# Side-chain swaps in an antibody Fv against a Bacillus helix-turn-helix protein

The target is a helix-turn-helix protein from an unclassified Bacillus, possibly just one domain of it.

Target: MGGDAVKLTLNVEKVKEYMKFKGWDERALAEEMGVSYEQVYRVFRGLRNPGNEFIAKILKTCAGADFEQLFIFDEVLPKGNDDSNINF

Starting Fv, numbered sequentially along its heavy (H:) and light (L:) chains: VH: QVQLQESGPGLVKPSETLSLTCTVSGYSLKNYGVWGWIRQPPGKGLEWIGSILNDVPSLYNPSLKTRVTISVDTSKNQFSLKLSSVTAADTAVYYCARLQLVEREERKSSTWTLDIWGQGTMVTVSS VL: QSALTQPPSASGSPGQSVTISCTGTSSDVGNDNYVSWYQQHPGKAPKLMIYEVSKRPSGVPDRFSGSKSGNTASLTVSGLQAEDEADYYCSSNPGSASIVFGGGTKLTVL

Predicted structure:
């Protein structure tokens, strides 16, 4: 299924609510997750989609938060077919 | 207008578990909120017990952490305190409260205040 | 032990000013940390009087003011009135939804 239309993105605002409760900045969150600060930085700014390991780690770190609170399914326009008849 | 009301037994025997409930009116606990428990022994000062963000694991006062649990029941619109293995030192007025986040974008800092309090309920630990 | 130190008592005559101190460390009162103040009359729940060091919630008279210098926050009550007789607590929360209270100050209006 080429150019699939749905991707999983982080609900950054919900994660930030948890971070404010804990008193964590992005570097502290990365440390608690066991990932690089660079990965948190990129995911938070939409520069990178969360991978499976990131998803598992943030769910573990934000214990008690449901998957539906932390993640959003977004549609992605297929690259290279920039016209009005995009199909999914 | 959000209102908070504590309820629970006023007398608890030593070594048992103190269990209190805070009923919230005017706001749904399914929504974002930070809630807390504070106590005050007779004639003494205020002591923060813990805070909870919805159902996310709570923050607890380190001196009480091993004995305290705070939980939320969204179906009853209540949050609760359990304090295990009580002694006479746990005799106090117990308050539930709302923590309000105050953010200042220009300062890039934030603080938590206790802007709404329940009326308090006295709990005596005695045989 | 409380991380925030307040004098156990303070007093003044009607119309005078009284200042209550709250001393901590750079990690709770100093630097960019914020301090709040609560008033508690006997038998009543505390009421928020000052937040963010110096700000007043709606309904709190402007004769209540707050300030901070170094690791010490101060609450000043000017134009002292009989109803100001109460216990006063400072608090801090350096970044998280945890709260540290001072030991409290009993303000007596002579």
């Amino acid at each position: 299924m080429g150019g699939d239309a749905v991707k999983l993105t982080l609900n950054v605002e919900k994660v930030k609510e948890y971070m404010k409760f804990k008193g964590w900045d992005e570097r502290a969150l990365a440390e608690e997750m066991g990932v690089s600060y660079e990965q948190v930085y990129r995911v938070f700014r939409g520069l990178r989609n969360p991978g499976n390991e990131f998803i598992a780690k943030i769910l573990k770190t934000c214990a008690g938060a449901d998957f539906e609170q932390l993640f959003i399914f977004d549609e992605v326009l297929p690259k290279g077919n920039d016209d009005s008849n995009i199909n999914f | 207008q959000v209102q908070l009301q504590e309820s629970g037994p006023g007398l608890v025997k030593p070594s048992e578990t103190l269990s209190l409930t805070c009923t919230v009116s005017g706001y749904s606990l399914k929504n974002y909120g930070v809630w807390g428990w504070i106590r005050q022994p007779p004639g003494k000062g205020l002591e923060w017990i813990g805070s909870i963000l919805n159902d996310v694991p709570s923050l607890y006062n380190p001196s009480l952490k091993t004995r305290v649990t705070i939980s939320v029941d969204t179906s009853k619109n209540q949050f609760s305190l359990k304090l295990s293995s009580v002694t006479a030192a746990d005799t106090a007025v117990y308050y539930c409260a709302r923590l309000q986040l105050v953010e200042r974008e220009e300062r890039k800092s934030s603080t938590w205040t206790l802007d709404i309090w329940g009326q308090g309920t006295m709990v005596t630990v005695s045989s | 032990q409380s991380a925030l130190t307040q004098p156990p008592s303070a007093s003044g005559s009607p119309g005078q000013s009284v200042t209550i101190s709250c001393t901590g460390t750079s990690s709770d009162v100093g630097n960019d940390n914020y301090v709040s103040w609560y008033q508690q009359h006997p038998g009543k729940a505390p009421k928020l009087m000052i937040y963010e060091v110096s700000k007043r919630p709606s309904g709190v008279p402007d004769r209540f003011s707050g300030s901070k210098s170094g690791n010490t926050a101060s609450l000043t009550v000017s134009g002292l009135q009989a109803e100001d007789e109460a216990d006063y607590y400072c608090s801090s929360n350096p970044g998280s939804a945890s709260i540290v209270f001072g030991g409290g100050t009993k303000l007596t209006v002579l």

All structures and outcomes here are computed, with a prediction rather than an assay deciding how each mutant fares.

## Mutant 1

The swap is G to L at position L:95, in CDR-L3, where glycine grazes the target's K20 and G23 (target residues carry no prefix). Predicted affinity decreases relative to the reference, the best design so far, which is initially the starting Fv. The mutant cannot be placed reliably on the target. The loop may need glycine's small size or backbone freedom.

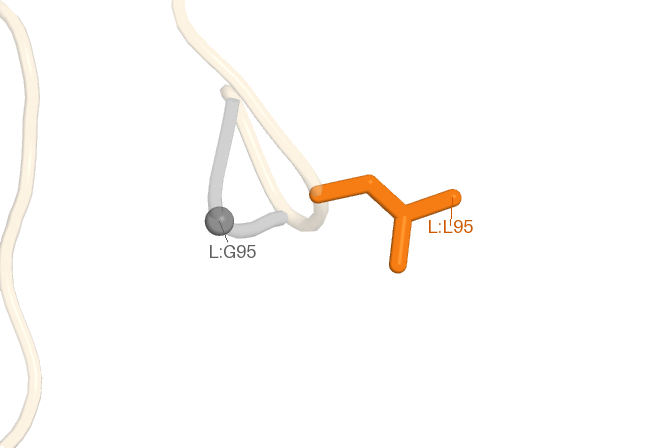
G to L at L:95, overlaid on the reference pose, with the old side chain gray, the new one orange and no target residue (blue in close-ups) near enough to draw. Dashes in these pictures mark polar contacts in a single prediction; some don't hold up in repeat predictions, and the text doesn't count them.

## Mutant 2

Next door, L:S96 rests against K22, and the swap is S to E at position L:96. Predicted affinity decreases, and the binding geometry becomes uncertain. Glutamate could in principle pair with lysine, but it may be too long or too costly to desolvate here.

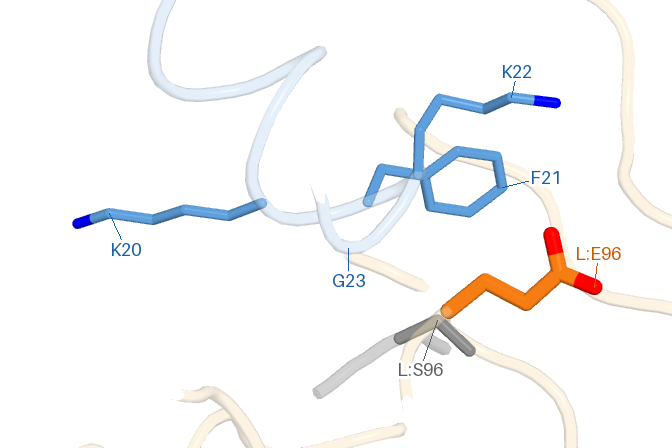
S to E at L:96, with target K20, F21, K22 and G23.

## Mutant 3

This mutant has A to G at position L:97. Alanine touches F21, and the two backbones share a hydrogen bond. The result is a decrease in predicted affinity, with no dependable pose. Glycine can still form that bond, so the missing methyl group or a looser loop is the likelier cause.

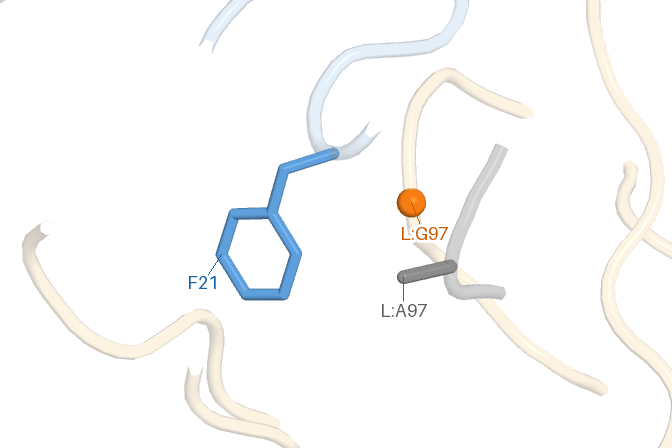
A to G at L:97, with target F21.

## Mutant 4

In CDR-H2, L to R at position H:53 replaces a leucine lying against F21. Predicted affinity decreases sharply, and the complex is left unresolved. Arginine probably brings a charge into a nonpolar contact that cannot compensate for it.

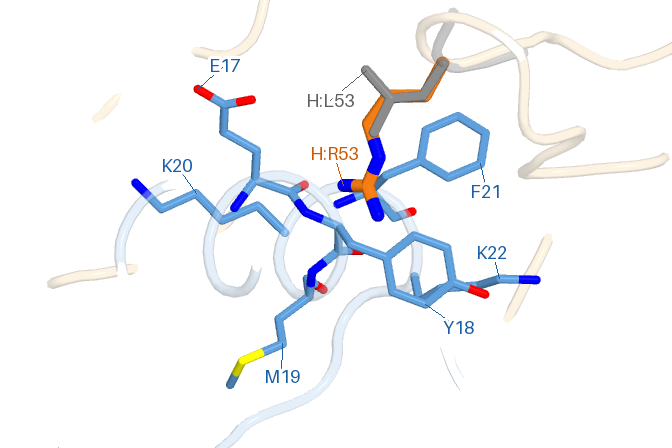
R in place of L at H:53, overlaid on the reference pose, with target E17 through K22.

## Mutant 5

H:L101, in CDR-H3, leans on K20 and undergoes the swap L to T at position H:101. A large decrease in predicted affinity follows, without a trustworthy pose. Lysine has a long hydrocarbon stem, which leucine presumably covers better than the shorter, more polar threonine.

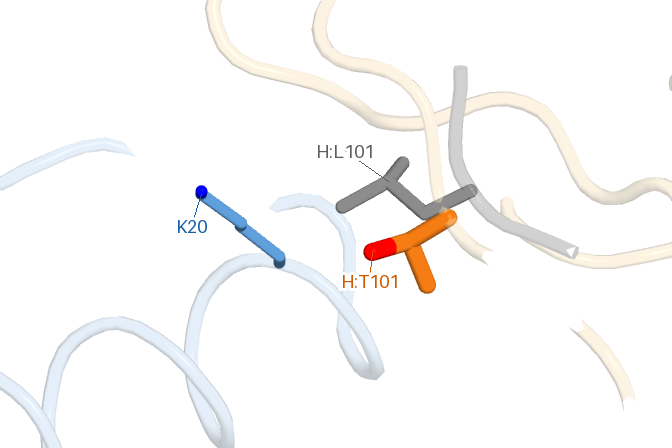
L to T at H:101, with target K20.

## Mutant 6

The swap A to P at position L:97 revisits the alanine that touches and hydrogen-bonds to F21. Predicted affinity decreases steeply, and no clear arrangement emerges. Proline lacks an amide hydrogen and restricts the backbone, either of which could disrupt the bond.

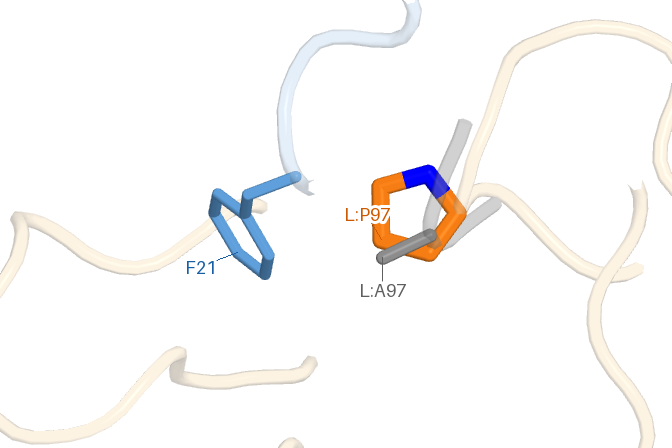
A to P at L:97, with target F21.

## Mutant 7

The same F21 contact is changed by A to L at position L:97. Again the decrease in predicted affinity is large and the pose uncertain. Leucine probably crowds a place where the backbones approach closely. Together, the three swaps suggest room for a methyl group and little more.

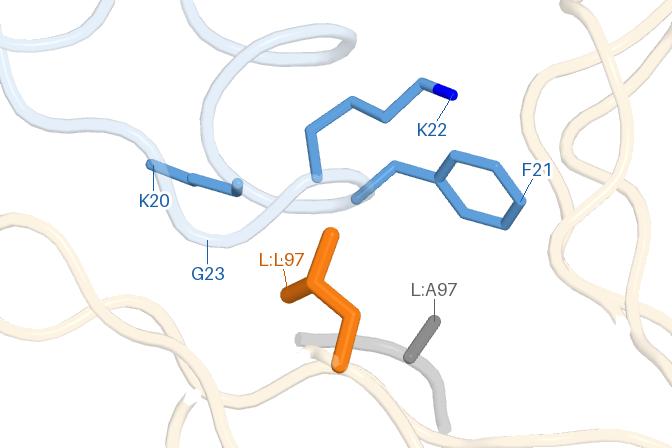
A to L at L:97, overlaid on the reference pose, with target K20, F21, K22 and G23.

## Mutant 8

H:L59, in CDR-H2, spans F21 and K22. With L to V at position H:59, predicted affinity is essentially unchanged, and the reference stays. Valine keeps the contact with F21 but loses K22, suggesting that the aromatic ring is the more important partner.

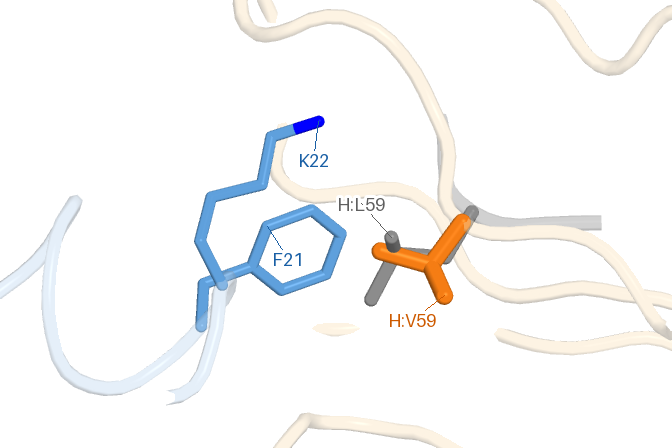
L to V at H:59, with target F21 and K22.

## Mutant 9

Two swaps come together: S to D at position H:51 and E to G at position H:103. The serine touches F21, while the glutamate lies along K20 and forms a salt bridge with it. Predicted affinity decreases, and the mutant has no settled placement. A charge beside the ring or the removal of the bridging group could be responsible, but neither is tested alone.

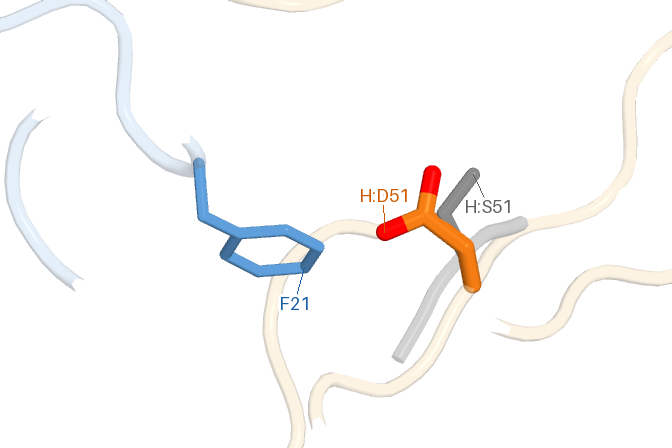
S to D at H:51, overlaid on the reference pose, with target F21.

## Mutant 10

Here L to S at position H:59 replaces the leucine against F21 and K22. This decreases predicted affinity and leaves the pose in doubt. Since valine is tolerated, the position seems to need some nonpolar bulk, which serine lacks.

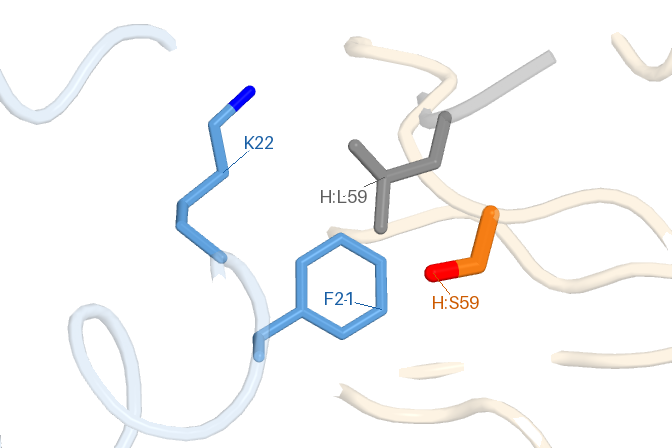
L to S at H:59, with target F21 and K22.

## Mutant 11

The swap L to F at position H:53 offers F21 an aromatic neighbor in place of leucine. Predicted affinity decreases, though less than with arginine, and the pose is unreliable. Hydrophobicity alone appears insufficient, perhaps because a rigid ring fits the space poorly.

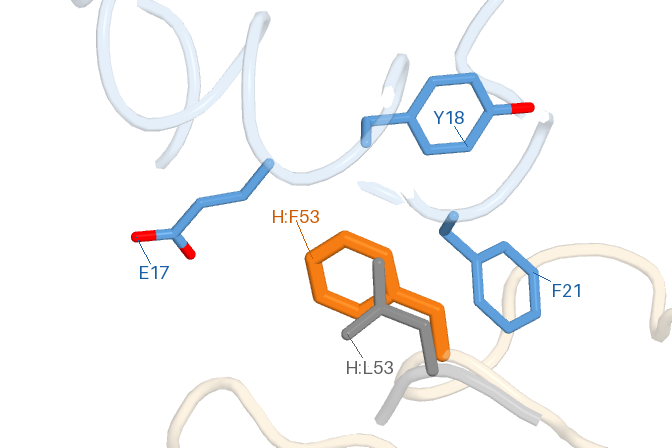
L to F at H:53, with target E17, Y18 and F21.

## Mutant 12

This mutant combines L to M at position H:53, which touches F21, with E to R at position H:103, the salt-bridge partner of K20. Predicted affinity decreases, and no convincing complex forms in the model. Arginine may repel K20, or methionine may fit less well than leucine; their effects cannot be separated.

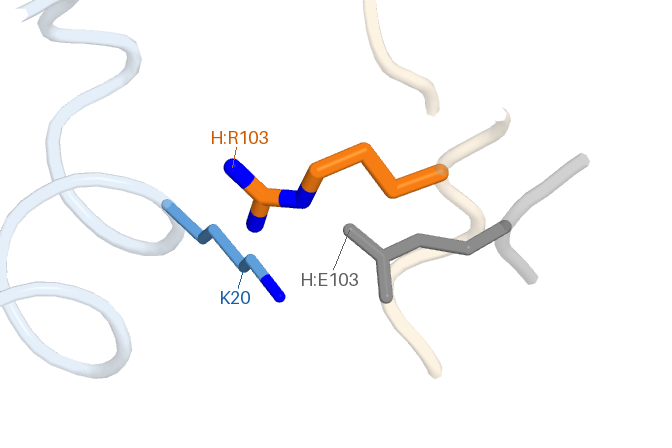
E to R at H:103, overlaid on the reference pose, with target K20.

## Mutant 13

H:D55, in CDR-H2, only brushes G64. The swap D to N at position H:55 increases predicted affinity, and this mutant becomes the reference. Asparagine lightly touches both G64 and Q69. Such faint contacts explain little, although a neutral amide may be easier to hold near the target than a carboxylate.

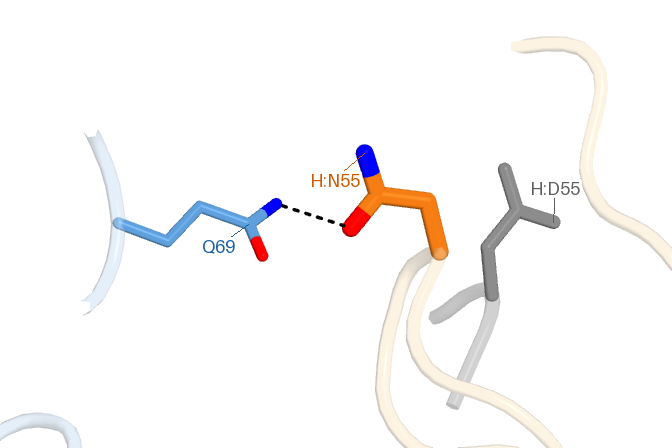
D to N at H:55, with target Q69.

## Mutant 14

In CDR-H1, Y to K at position H:32 replaces a tyrosine resting on E17. Predicted affinity decreases greatly, with no credible pose. Although lysine complements the charge of E17, tyrosine's broad ring probably supplies packing that a flexible chain cannot.

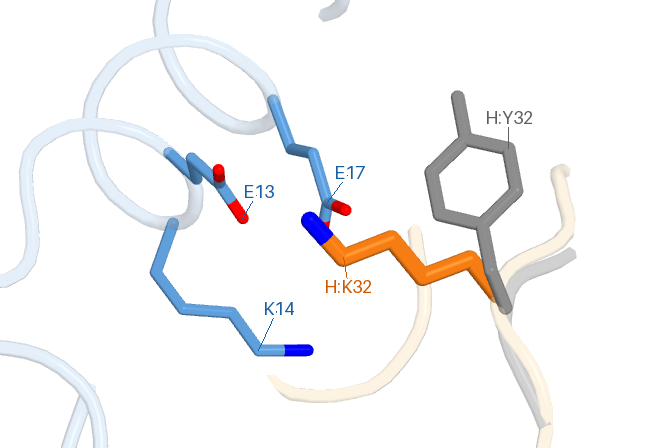
Y to K at H:32, overlaid on the reference pose, with target E13, K14 and E17.

## Mutant 15

H:V56 sits against Y18, and the swap is V to M at position H:56. Predicted affinity increases, so methionine joins H:N55 in the reference. It retains Y18 and reaches A65, while H:L53 gains contact with Y18 and H:P57 with Y18 and C62. The longer, unbranched side chain seems to let CDR-H2 settle more closely on the target.

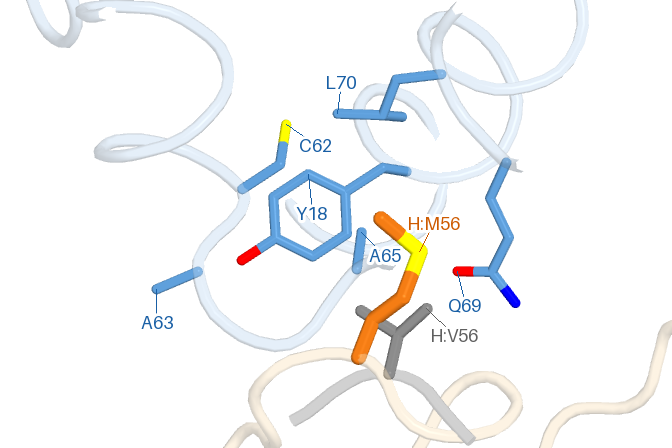
V to M at H:56, with target Y18, C62, A63, A65, Q69 and L70.

## Mutant 16

The swaps are M to I at position H:56, which touches Y18 and A65, and L to M at position H:59, which touches F21 and K22. Predicted affinity decreases substantially. H:M59 keeps both partners, but H:I56 loses A65. H:P57 loses Y18 and C62, and H:L53 loses E17, although H:W112 gains contact with K20. Isoleucine branches near the backbone like valine and may undo methionine's fit, but the swap at H:59 could also contribute.

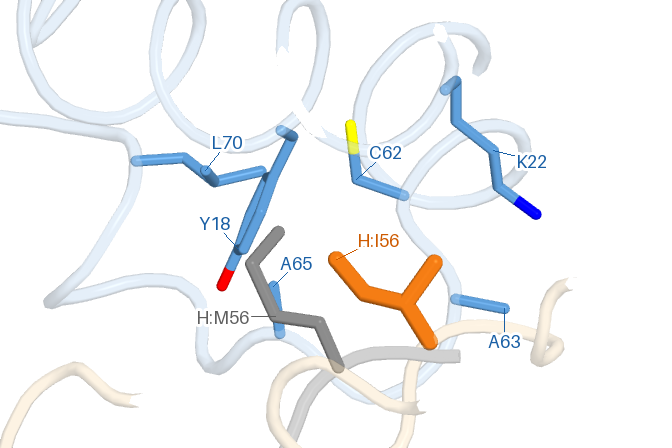
M to I at H:56, with target Y18, K22, C62, A63, A65 and L70.

## Mutant 17

E to D at position H:103 shortens the salt-bridge partner of K20. It accompanies G to V at position L:95, where glycine skims K20, K22 and G23. The pair decreases predicted affinity. Aspartate keeps the bridge, but valine makes no lasting target contact, and H:P57 loses C62. As in mutant 1, replacing glycine may disturb CDR-L3, though the shorter acid may share the blame.

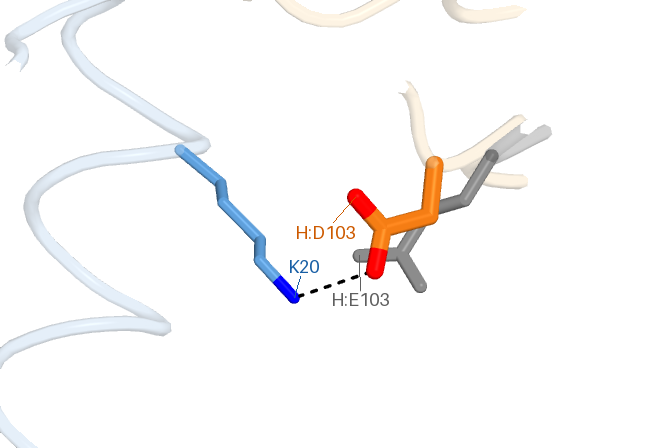
E to D at H:103, with target K20.

## Mutant 18

This mutant pairs P to G at position H:57 with S to A at position H:58. Proline lies against Y18, C62 and A63, whereas serine only grazes F21. Predicted affinity increases, and both swaps enter the reference. H:G57 merely brushes Y18, F21 and A63, H:A58 still grazes F21, and H:L53 loses E17. However, H:M56 gains contact with K14 and a backbone-to-backbone hydrogen bond with A65, and H:W112 hydrogen-bonds to the backbone of K20. A more flexible loop may allow these gains, but neither swap can be credited alone.

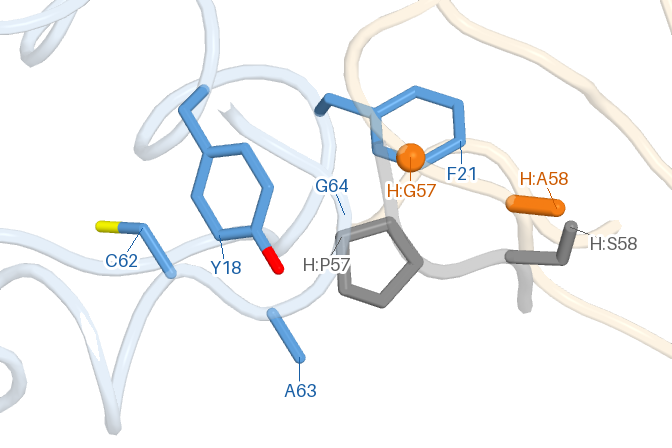
P to G at H:57 and S to A at H:58, with target Y18, F21, C62, A63 and G64.

## What the target wants from a binder

Mutant 18 is the best design overall, carrying H:N55, H:M56, H:G57 and H:A58, all in CDR-H2. Its predicted affinity is far above that of the starting Fv, and its interface is modelled with confidence.

Final Fv: VH: QVQLQESGPGLVKPSETLSLTCTVSGYSLKNYGVWGWIRQPPGKGLEWIGSILNNMGALYNPSLKTRVTISVDTSKNQFSLKLSSVTAADTAVYYCARLQLVEREERKSSTWTLDIWGQGTMVTVSS VL: QSALTQPPSASGSPGQSVTISCTGTSSDVGNDNYVSWYQQHPGKAPKLMIYEVSKRPSGVPDRFSGSKSGNTASLTVSGLQAEDEADYYCSSNPGSASIVFGGGTKLTVL

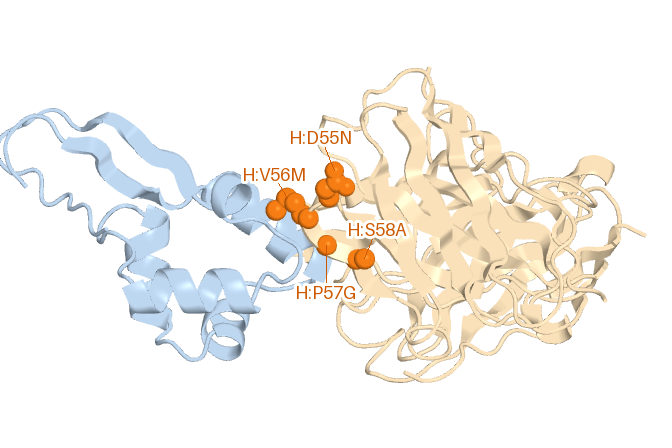
The final complex, with the target pale blue, the binder pale orange and side chains that differ from the start as orange spheres.

The predictions favor a close, mostly nonpolar enclosure of the target's helical F21, formed by H:V34, H:S51, H:L53, H:L59, H:W112 and L:A97. Leucine suits H:53, either leucine or valine serves at H:59, and L:97 does best with alanine and its backbone hydrogen bond. At K20, they favor packing by H:L101 and H:W112 together with an acidic partner at H:103. H:Y32 covers E17, and the small L:S96 meets K22.

Toward K14, Y18 and the loop around A65, the predictions favor a long, flexible hydrophobic side chain at H:56, a neutral amide at H:55, and glycine with alanine at H:57 and H:58. They disfavor enlarging L:95 or L:97, putting a charge or a ring at H:53, and placing small polar residues at H:59 or H:101. Charge matching alone is also a poor guide, since both glutamate at L:96 and lysine at H:32 decrease predicted affinity.